Mutations in a minibinder against a DUF1876 protein

The target is a DUF1876 domain-containing protein from Mycobacteriales. Its site spans a set of strands and neighbouring helical segments.

Target sequence: MTGNTTNAKSCHVDVLIEERDERTRAKARLVWGDQTLVGIGLARLDRADEPVAQIGDELAIARALSDLANQLFAATSADIQASTHEPVSGLHH

Starting binder, 89 residues: SIVDFLREKYRRGELDADIVIDALSAAGLLKYRVSKSDVERFLENFFEDYPLEEADRYSDEEAREIIREFLEDFLLFLEDLEEEAERRQ

Structure prediction before any mutation:
Amino acid sequence: MTGNTTNAKSCHVDVLIEERDERTRAKARLVWGDQTLVGIGLARLDRADEPVAQIGDELAIARALSDLANQLFAATSADIQASTHEPVSGLHH
Amino acid sequence: SIVDFLREKYRRGELDADIVIDALSAAGLLKYRVSKSDVERFLENFFEDYPLEEADRYSDEEAREIIREFLEDFLLFLEDLEEEAERRQ
Repeated sequence: MTGNTTNAKSCHVDVLIEERDERTRAKARLVWGDQTLVGIGLARLDRADEPVAQIGDELAIARALSDLANQLFAATSADIQASTHEPVSGLHH
Repeated sequence: SIVDFLREKYRRGELDADIVIDALSAAGLLKYRVSKSDVERFLENFFEDYPLEEADRYSDEEAREIIREFLEDFLLFLEDLEEEAERRQ
């Protein structure tokens, strides 16, 4: 008899960061099921300050994760629409 | 030039995904098909730093440089999308 126990799953988000020419680009990758979703974040900061690089990293990572989350909402909306045959508007975090 | 065209659209508050796709396609700079939603995602990020509602406040040279940054960043974004598509096979 299959129980009603919780089926725990885990996944990973890998974030790759590239810093160059006053720009920081982050790519956040999630593999879930047979899908790969990639959020991309870019921070454009003045090169005049040394602390600017860390702020650029933080902002780019945040934007990449936000972009990834929005793509998950879009995928969820598409899956719901496929199952119901009705449009789904605006799932957002 | 494509830079001057996009600069004018940006300064008028009219730059959007359709304009970007059409301009780059006409210039032969889109090697691969890109979805409108992917371009909209890129533009949302770009406009966080260069808000469209403030675009008319830049000088011609400033706006031209912003569009050069846009094009460079966008082409890198397209390379990232292509790399991920190849990983999925």

The binder meets this site through its third and fourth helices. All structures and binding changes here come from computation, not from laboratory measurement. Residues belong to the binder unless marked as the target's.

1. The outcome of glutamine in place of Phe46 and aspartate in place of Leu76 is a predicted loss of binding. In the starting design, Phe46 in helix 3 rests against target Arg44, and Leu76 in helix 4 grazes target Arg20 and Arg25. The candidate cannot be placed reliably on the target, so the cause is unresolved.

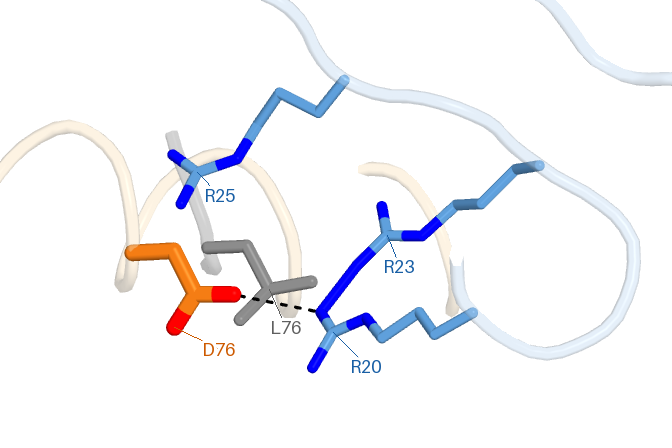
Aspartate in place of Leu76 near target Arg20, Arg23 and Arg25, with the old side chain gray, the new one orange and target residues blue. In every panel, a dashed line is a polar contact in that particular model; the text counts only contacts that most of the models share.

2. With serine in place of Asn45 and tyrosine in place of Phe46, predicted binding is diminished. Asn45 in helix 3 hydrogen-bonds to the backbone of target Leu42, which the shorter serine may not reach. No dependable complex emerges to separate this from the effect of tyrosine's added hydroxyl.

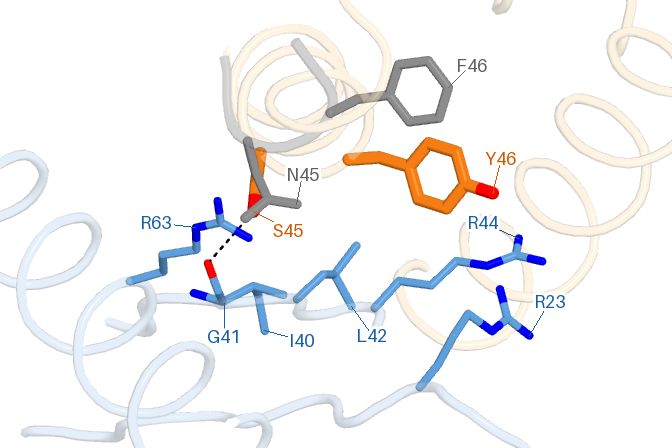
Serine in place of Asn45 and tyrosine in place of Phe46, with target Leu42, Arg44 and Arg63.

3. Methionine in place of Asp73, aspartate in place of Glu84 and tyrosine in place of Arg87 leave the binder's modelled hold looser. Along helix 4, Asp73 forms salt bridges with target Arg23 and Arg44, while Glu84 pairs with target Arg29, close to the like-charged Arg87. Removing or shortening the acids may outweigh any relief of repulsion, although the candidate's placement is uncertain.

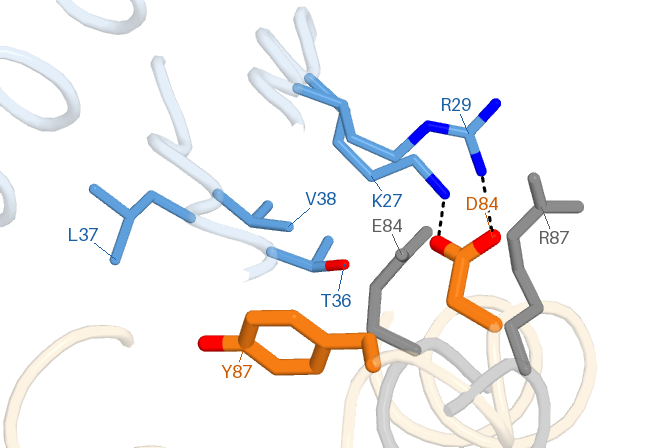
Aspartate in place of Glu84 and tyrosine in place of Arg87, with target Lys27, Arg29 and Val38.

4. The result of leucine in place of Asp49 and aspartate in place of Glu84 is a loss of computed binding. Leucine cannot reproduce the salt bridges from Asp49 to target Arg44 and Arg63, and a shorter acid may reach target Arg29 poorly. Without a trustworthy complex, both explanations remain tentative.

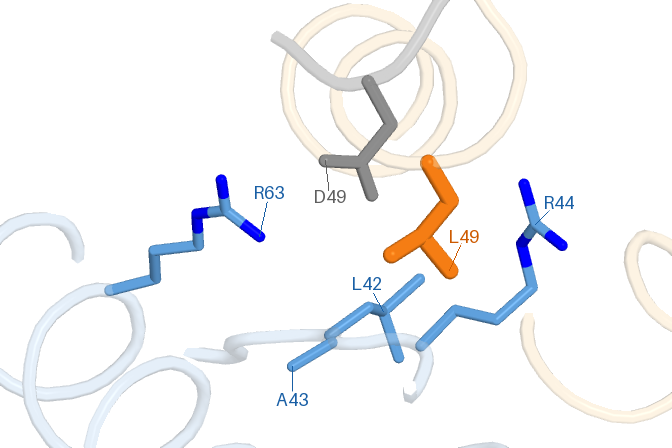
Leucine in place of Asp49, with target Arg44 and Arg63.

5. With glutamine in place of Phe46, aspartate in place of Leu76 and leucine in place of Asp80, predicted binding is greatly enhanced. Leu80 gives up a salt bridge to target Arg25 and lies against target Arg25 and Ile40, while Asp76 pairs with target Arg23 and Arg25. The binder shifts: Gln46 and Asn45 hydrogen-bond to target Arg63, and Glu48 loses its salt bridge there. Only Leu80 distinguishes this from candidate 1, so it is decisive in this background, plausibly by giving target Ile40 a nonpolar partner while Asp76 supplies the charge. This becomes the running best.

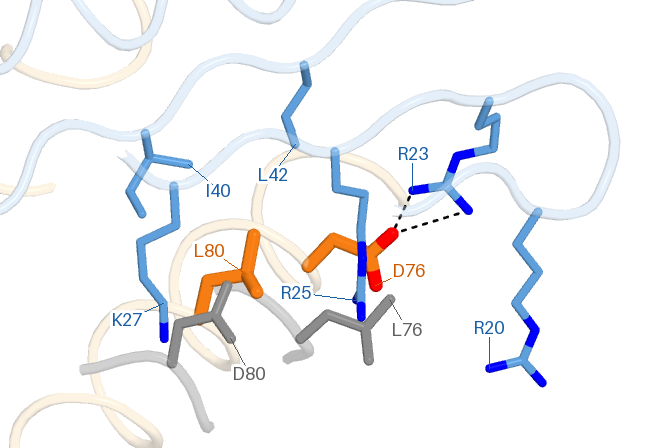
Leucine in place of Asp80 and aspartate in place of Leu76, with target Arg23, Arg25 and Ile40.

6. Isoleucine in place of Leu30, glutamate in place of Ser37, lysine in place of Glu44 and methionine in place of Ile67 leave the predicted hold tighter. Position 44 brushes target Asn70 before and after, and the others make no lasting target contact. Elsewhere, Gln46 gains a hydrogen bond to the backbone of target Leu42, and Asn45 loses one to target Ser66. The mutated residues' own contacts do not explain the gain. All four are carried forward.

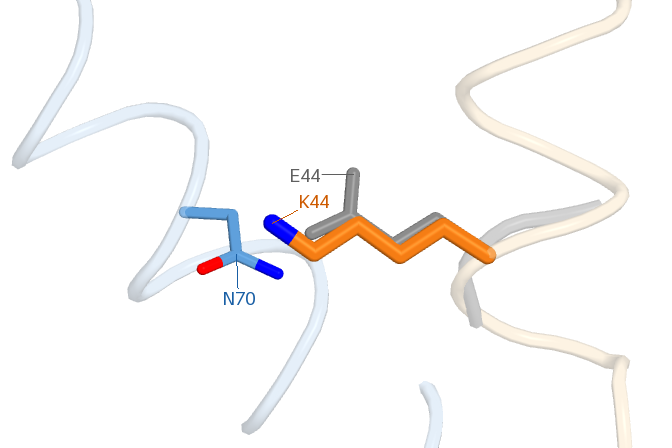
Lysine in place of Glu44, with target Asn70.

7. The outcome of phenylalanine in place of Asn45, valine in place of Glu84 and glutamine in place of Arg87 is a predicted loss of binding. Phe45 exchanges hydrogen bonds to the backbone of target Ile40 and Arg63 for packing. Val84 touches target Val38 and Ile40 but forfeits salt bridges to target Lys27 and Arg29. The added packing apparently fails to repay these polar losses, even with Gln87 removing a positive charge near target Arg29.

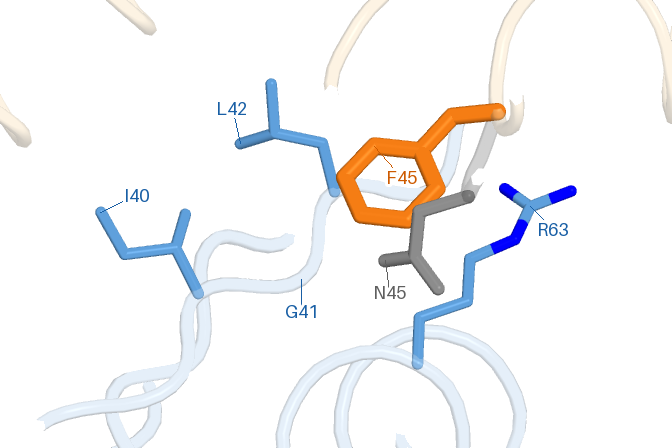
Phenylalanine in place of Asn45, with target Ile40, Leu42 and Arg63, the old binder overlaid on the new pose.

8. With histidine in place of Gln46, aspartate in place of Phe77, isoleucine in place of Leu81 and glycine in place of Glu84, expected binding is sharply diminished. In the running best, Phe77 and Leu81 cover target Ile40, Gln46 bonds to the target backbone, and Glu84 pairs with target Lys27 and Arg29. A charge against isoleucine and a helix-weakening glycine are plausible liabilities, but no reliable complex shows which mutation matters.

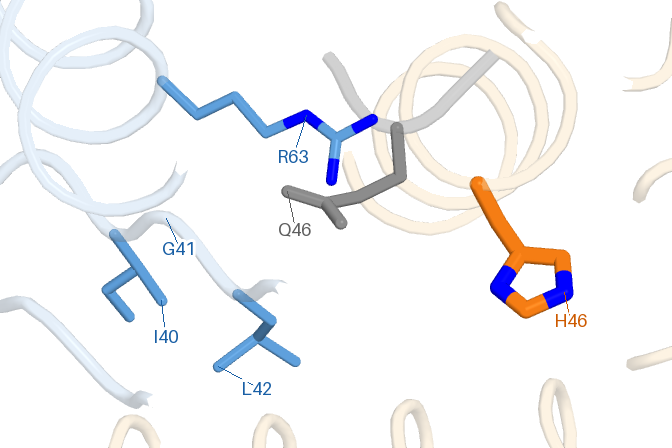
Histidine in place of Gln46, with target Leu42 and Arg63, the candidate overlaid on the earlier pose.

9. Isoleucine in place of Glu69, alanine in place of Glu72, lysine in place of Asp73 and aspartate in place of Glu83 leave the modelled hold much looser. Ile69 still meets target Arg44, and position 83 stays peripheral. Positions 72 and 73, however, lose their salt bridges to target Arg23 and Arg44, and Lys73 sets a positive charge against target Arg23. The charge mismatch probably contributes, as may the loss of Asn45's bonds to the target backbone.

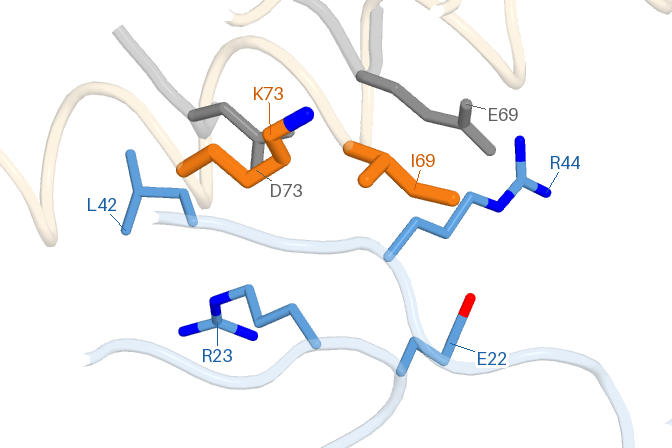
Lysine in place of Asp73 and isoleucine in place of Glu69, with target Arg23, Leu42 and Arg44.

10. The result of tyrosine in place of Asn45, tryptophan in place of Asp73 and leucine in place of Asp76 is a large loss of predicted binding. Tyr45 preserves the hydrogen bonds to the target backbone, although neighbouring Gln46 loses its own. Trp73 and Leu76 both contact target Leu42, but the aspartates' salt bridges to target Arg23, Arg25 and Arg44 disappear. Bulk seems a poor substitute for charge among these arginines.

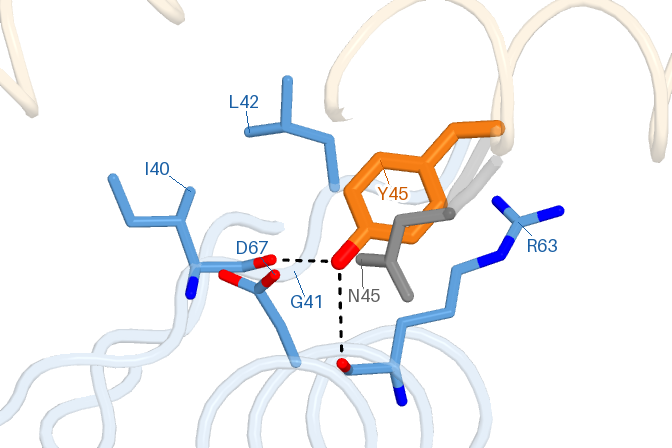
Tyrosine in place of Asn45, with target Ile40, Gly41 and Arg63, the old binder overlaid on the new pose.

11. With serine in place of Asn45, alanine in place of Glu48, leucine in place of Asp76 and aspartate in place of Leu80, computed binding is greatly diminished. The mutations shorten a partner of the target backbone, remove an acid that pairs with target Arg63 in the running best, and undo the helix 4 changes of candidate 5. Any of these could contribute, and the binder finds no well-defined position.

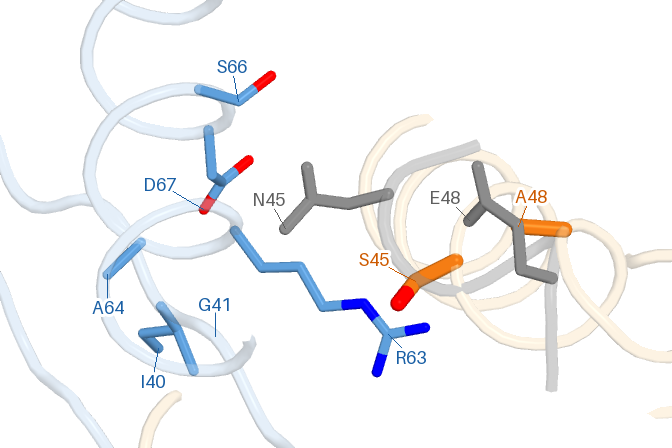
Serine in place of Asn45 and alanine in place of Glu48, with target Ile40, Arg63 and Asp67, the candidate overlaid on the earlier pose.

12. Aspartate in place of Gln46, tryptophan in place of Glu48 and alanine in place of Glu72 leave the predicted hold looser than in the running best. Asp46 loses glutamine's contacts with target Leu42 and Arg63, perhaps because it is shorter. Trp48 only skims target Arg63, and Ala72 hardly reaches target Arg23 and Arg44, where the glutamates form salt bridges.

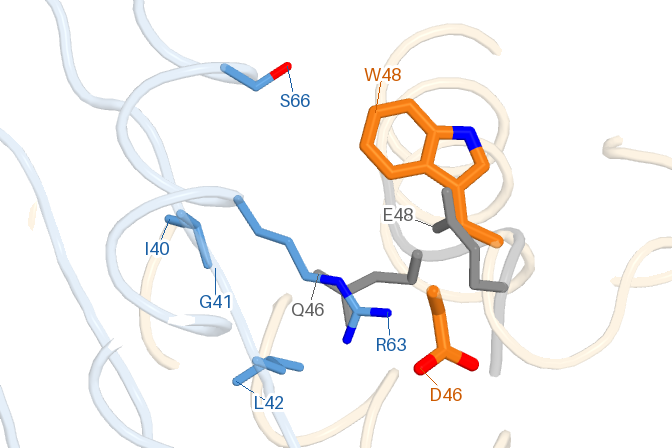
Aspartate in place of Gln46 and tryptophan in place of Glu48, with target Leu42 and Arg63.

13. The outcome of phenylalanine in place of Leu24, leucine in place of Asp76, aspartate in place of Leu80 and glutamine in place of Arg88 is a large predicted loss of binding. Leu24 has no stable target contact, and Arg88 leans on target Thr36. The candidate's placement is unreliable, but it shares with candidate 11 the reversal at positions 76 and 80, suggesting a poorer match to target Arg23, Arg25 and Ile40.

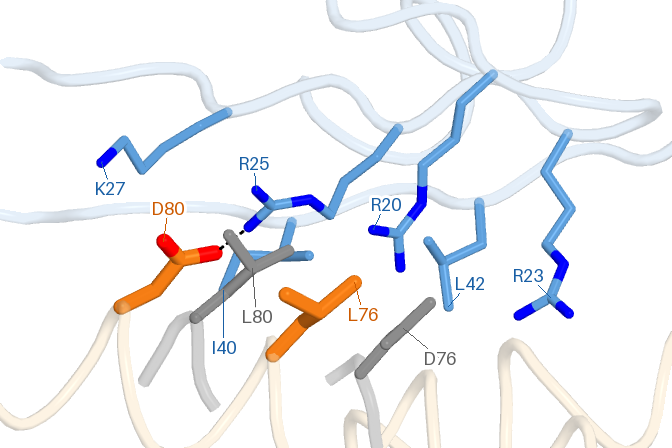
Aspartate in place of Leu80 and leucine in place of Asp76, with target Arg23, Arg25 and Ile40.

14. With glutamate in place of Lys44, aspartate in place of Leu80 and leucine in place of Glu82, modelled binding is strongly diminished. No credible complex is found. Glu44 is tolerated in candidate 5 and Glu82 has no regular target partner, so the likeliest cause is the loss of leucine against target Arg25 and Ile40. As in candidate 1, aspartates at 76 and 80 sit a helical turn apart and may repel each other.

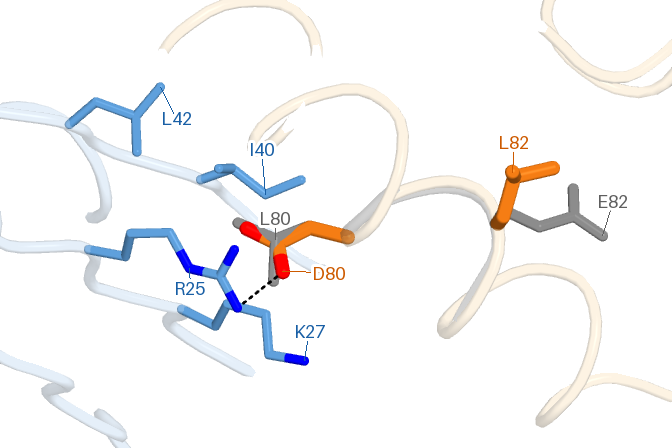
Aspartate in place of Leu80 and leucine in place of Glu82, with target Arg25, Lys27 and Ile40.

15. Glutamate in place of Asp60 and tyrosine in place of Phe77 leave the expected hold far looser. Position 60 makes no persistent target contact, and either ring at 77 rests on target Ile40, so the contacts do not explain the drop. Burying tyrosine's hydroxyl in a nonpolar patch may be costly, but that mutation is not tested alone.

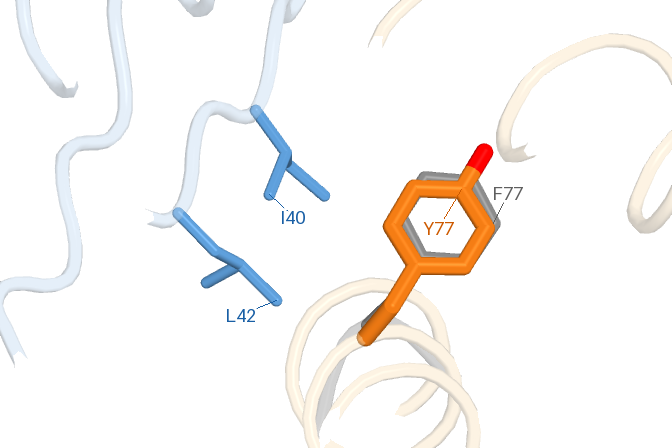
Tyrosine in place of Phe77, with target Ile40 and Leu42.

16. The result of alanine in place of Phe47 and glutamine in place of Arg88 is a gain in predicted binding. Position 47 has no consistent target contact in either design, and Gln88 meets target Thr36 as arginine does. The contacts offer no clear cause, although less positive charge may suit this basic surface. The candidate becomes the running best.

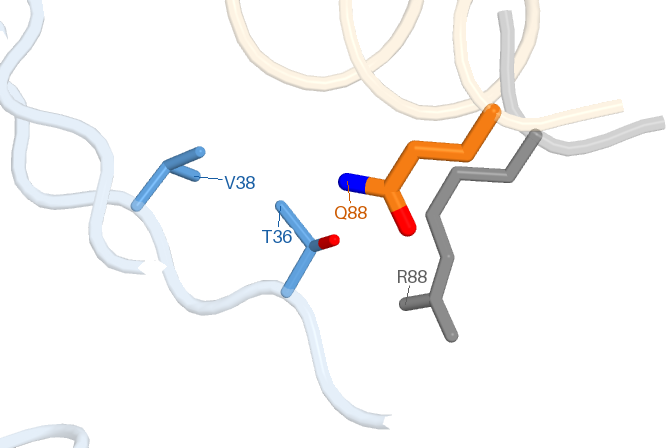
Glutamine in place of Arg88, with target Thr36 and Val38.

17. With serine in place of Asn45, phenylalanine in place of Gln46, proline in place of Asp76 and aspartate in place of Leu80, predicted binding is severely diminished. In the running best, Asn45 and Gln46 bond to the target backbone, Asp76 pairs with target Arg20, Arg23 and Arg25, and Leu80 covers target Ile40. The mutations probably disturb all of these, and proline may distort helix 4, but the new arrangement is too uncertain to interpret.

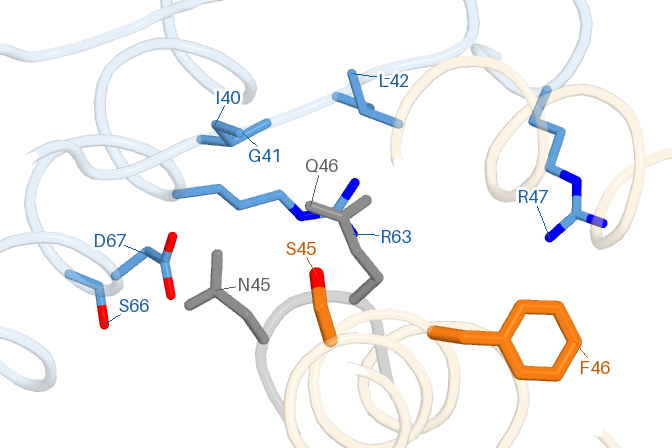
Serine in place of Asn45 and phenylalanine in place of Gln46, with target Ile40, Leu42 and Arg63, the candidate overlaid on the earlier pose.

The best design overall is candidate 16, which also carries the mutations of candidates 5 and 6. Its interface is modelled with confidence, and it is predicted to bind far better than the starting design.

Final sequence: SIVDFLREKYRRGELDADIVIDALSAAGLIKYRVSKEDVERFLKNQAEDYPLEEADRYSDEEAREIMREFLEDFLDFLELLEEEAERQQ

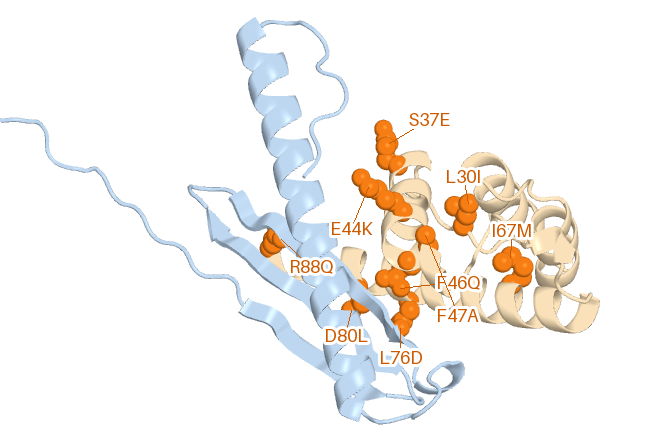
The final complex, with the target pale blue, the binder pale orange and side chains that differ from the start as orange spheres.

The predictions favor a helix 4 that presents acids to the target's basic residues and nonpolar side chains to target Ile40. Glu69, Glu72, Asp73 and Asp76 together engage target Arg20, Arg23, Arg25, Arg44 and Arg47, while Glu84 pairs with target Lys27 and Arg29. Phe77, Leu80 and Leu81 gather around target Ile40. Leu80, in the company of Gln46 and Asp76, has the most direct support; the other preferences are inferred from contacts and grouped mutations.

On helix 3, the predictions favor hydrogen bonds to the target backbone from Arg41, Asn45 and Gln46, with salt bridges from Arg41 to target Asp67 and from Asp49 to target Arg63. They disfavor trading the interface acids for nonpolar or positive residues, shortening the amides at 45 and 46, and adding polar groups at 77 or 80 where the binder covers target Ile40.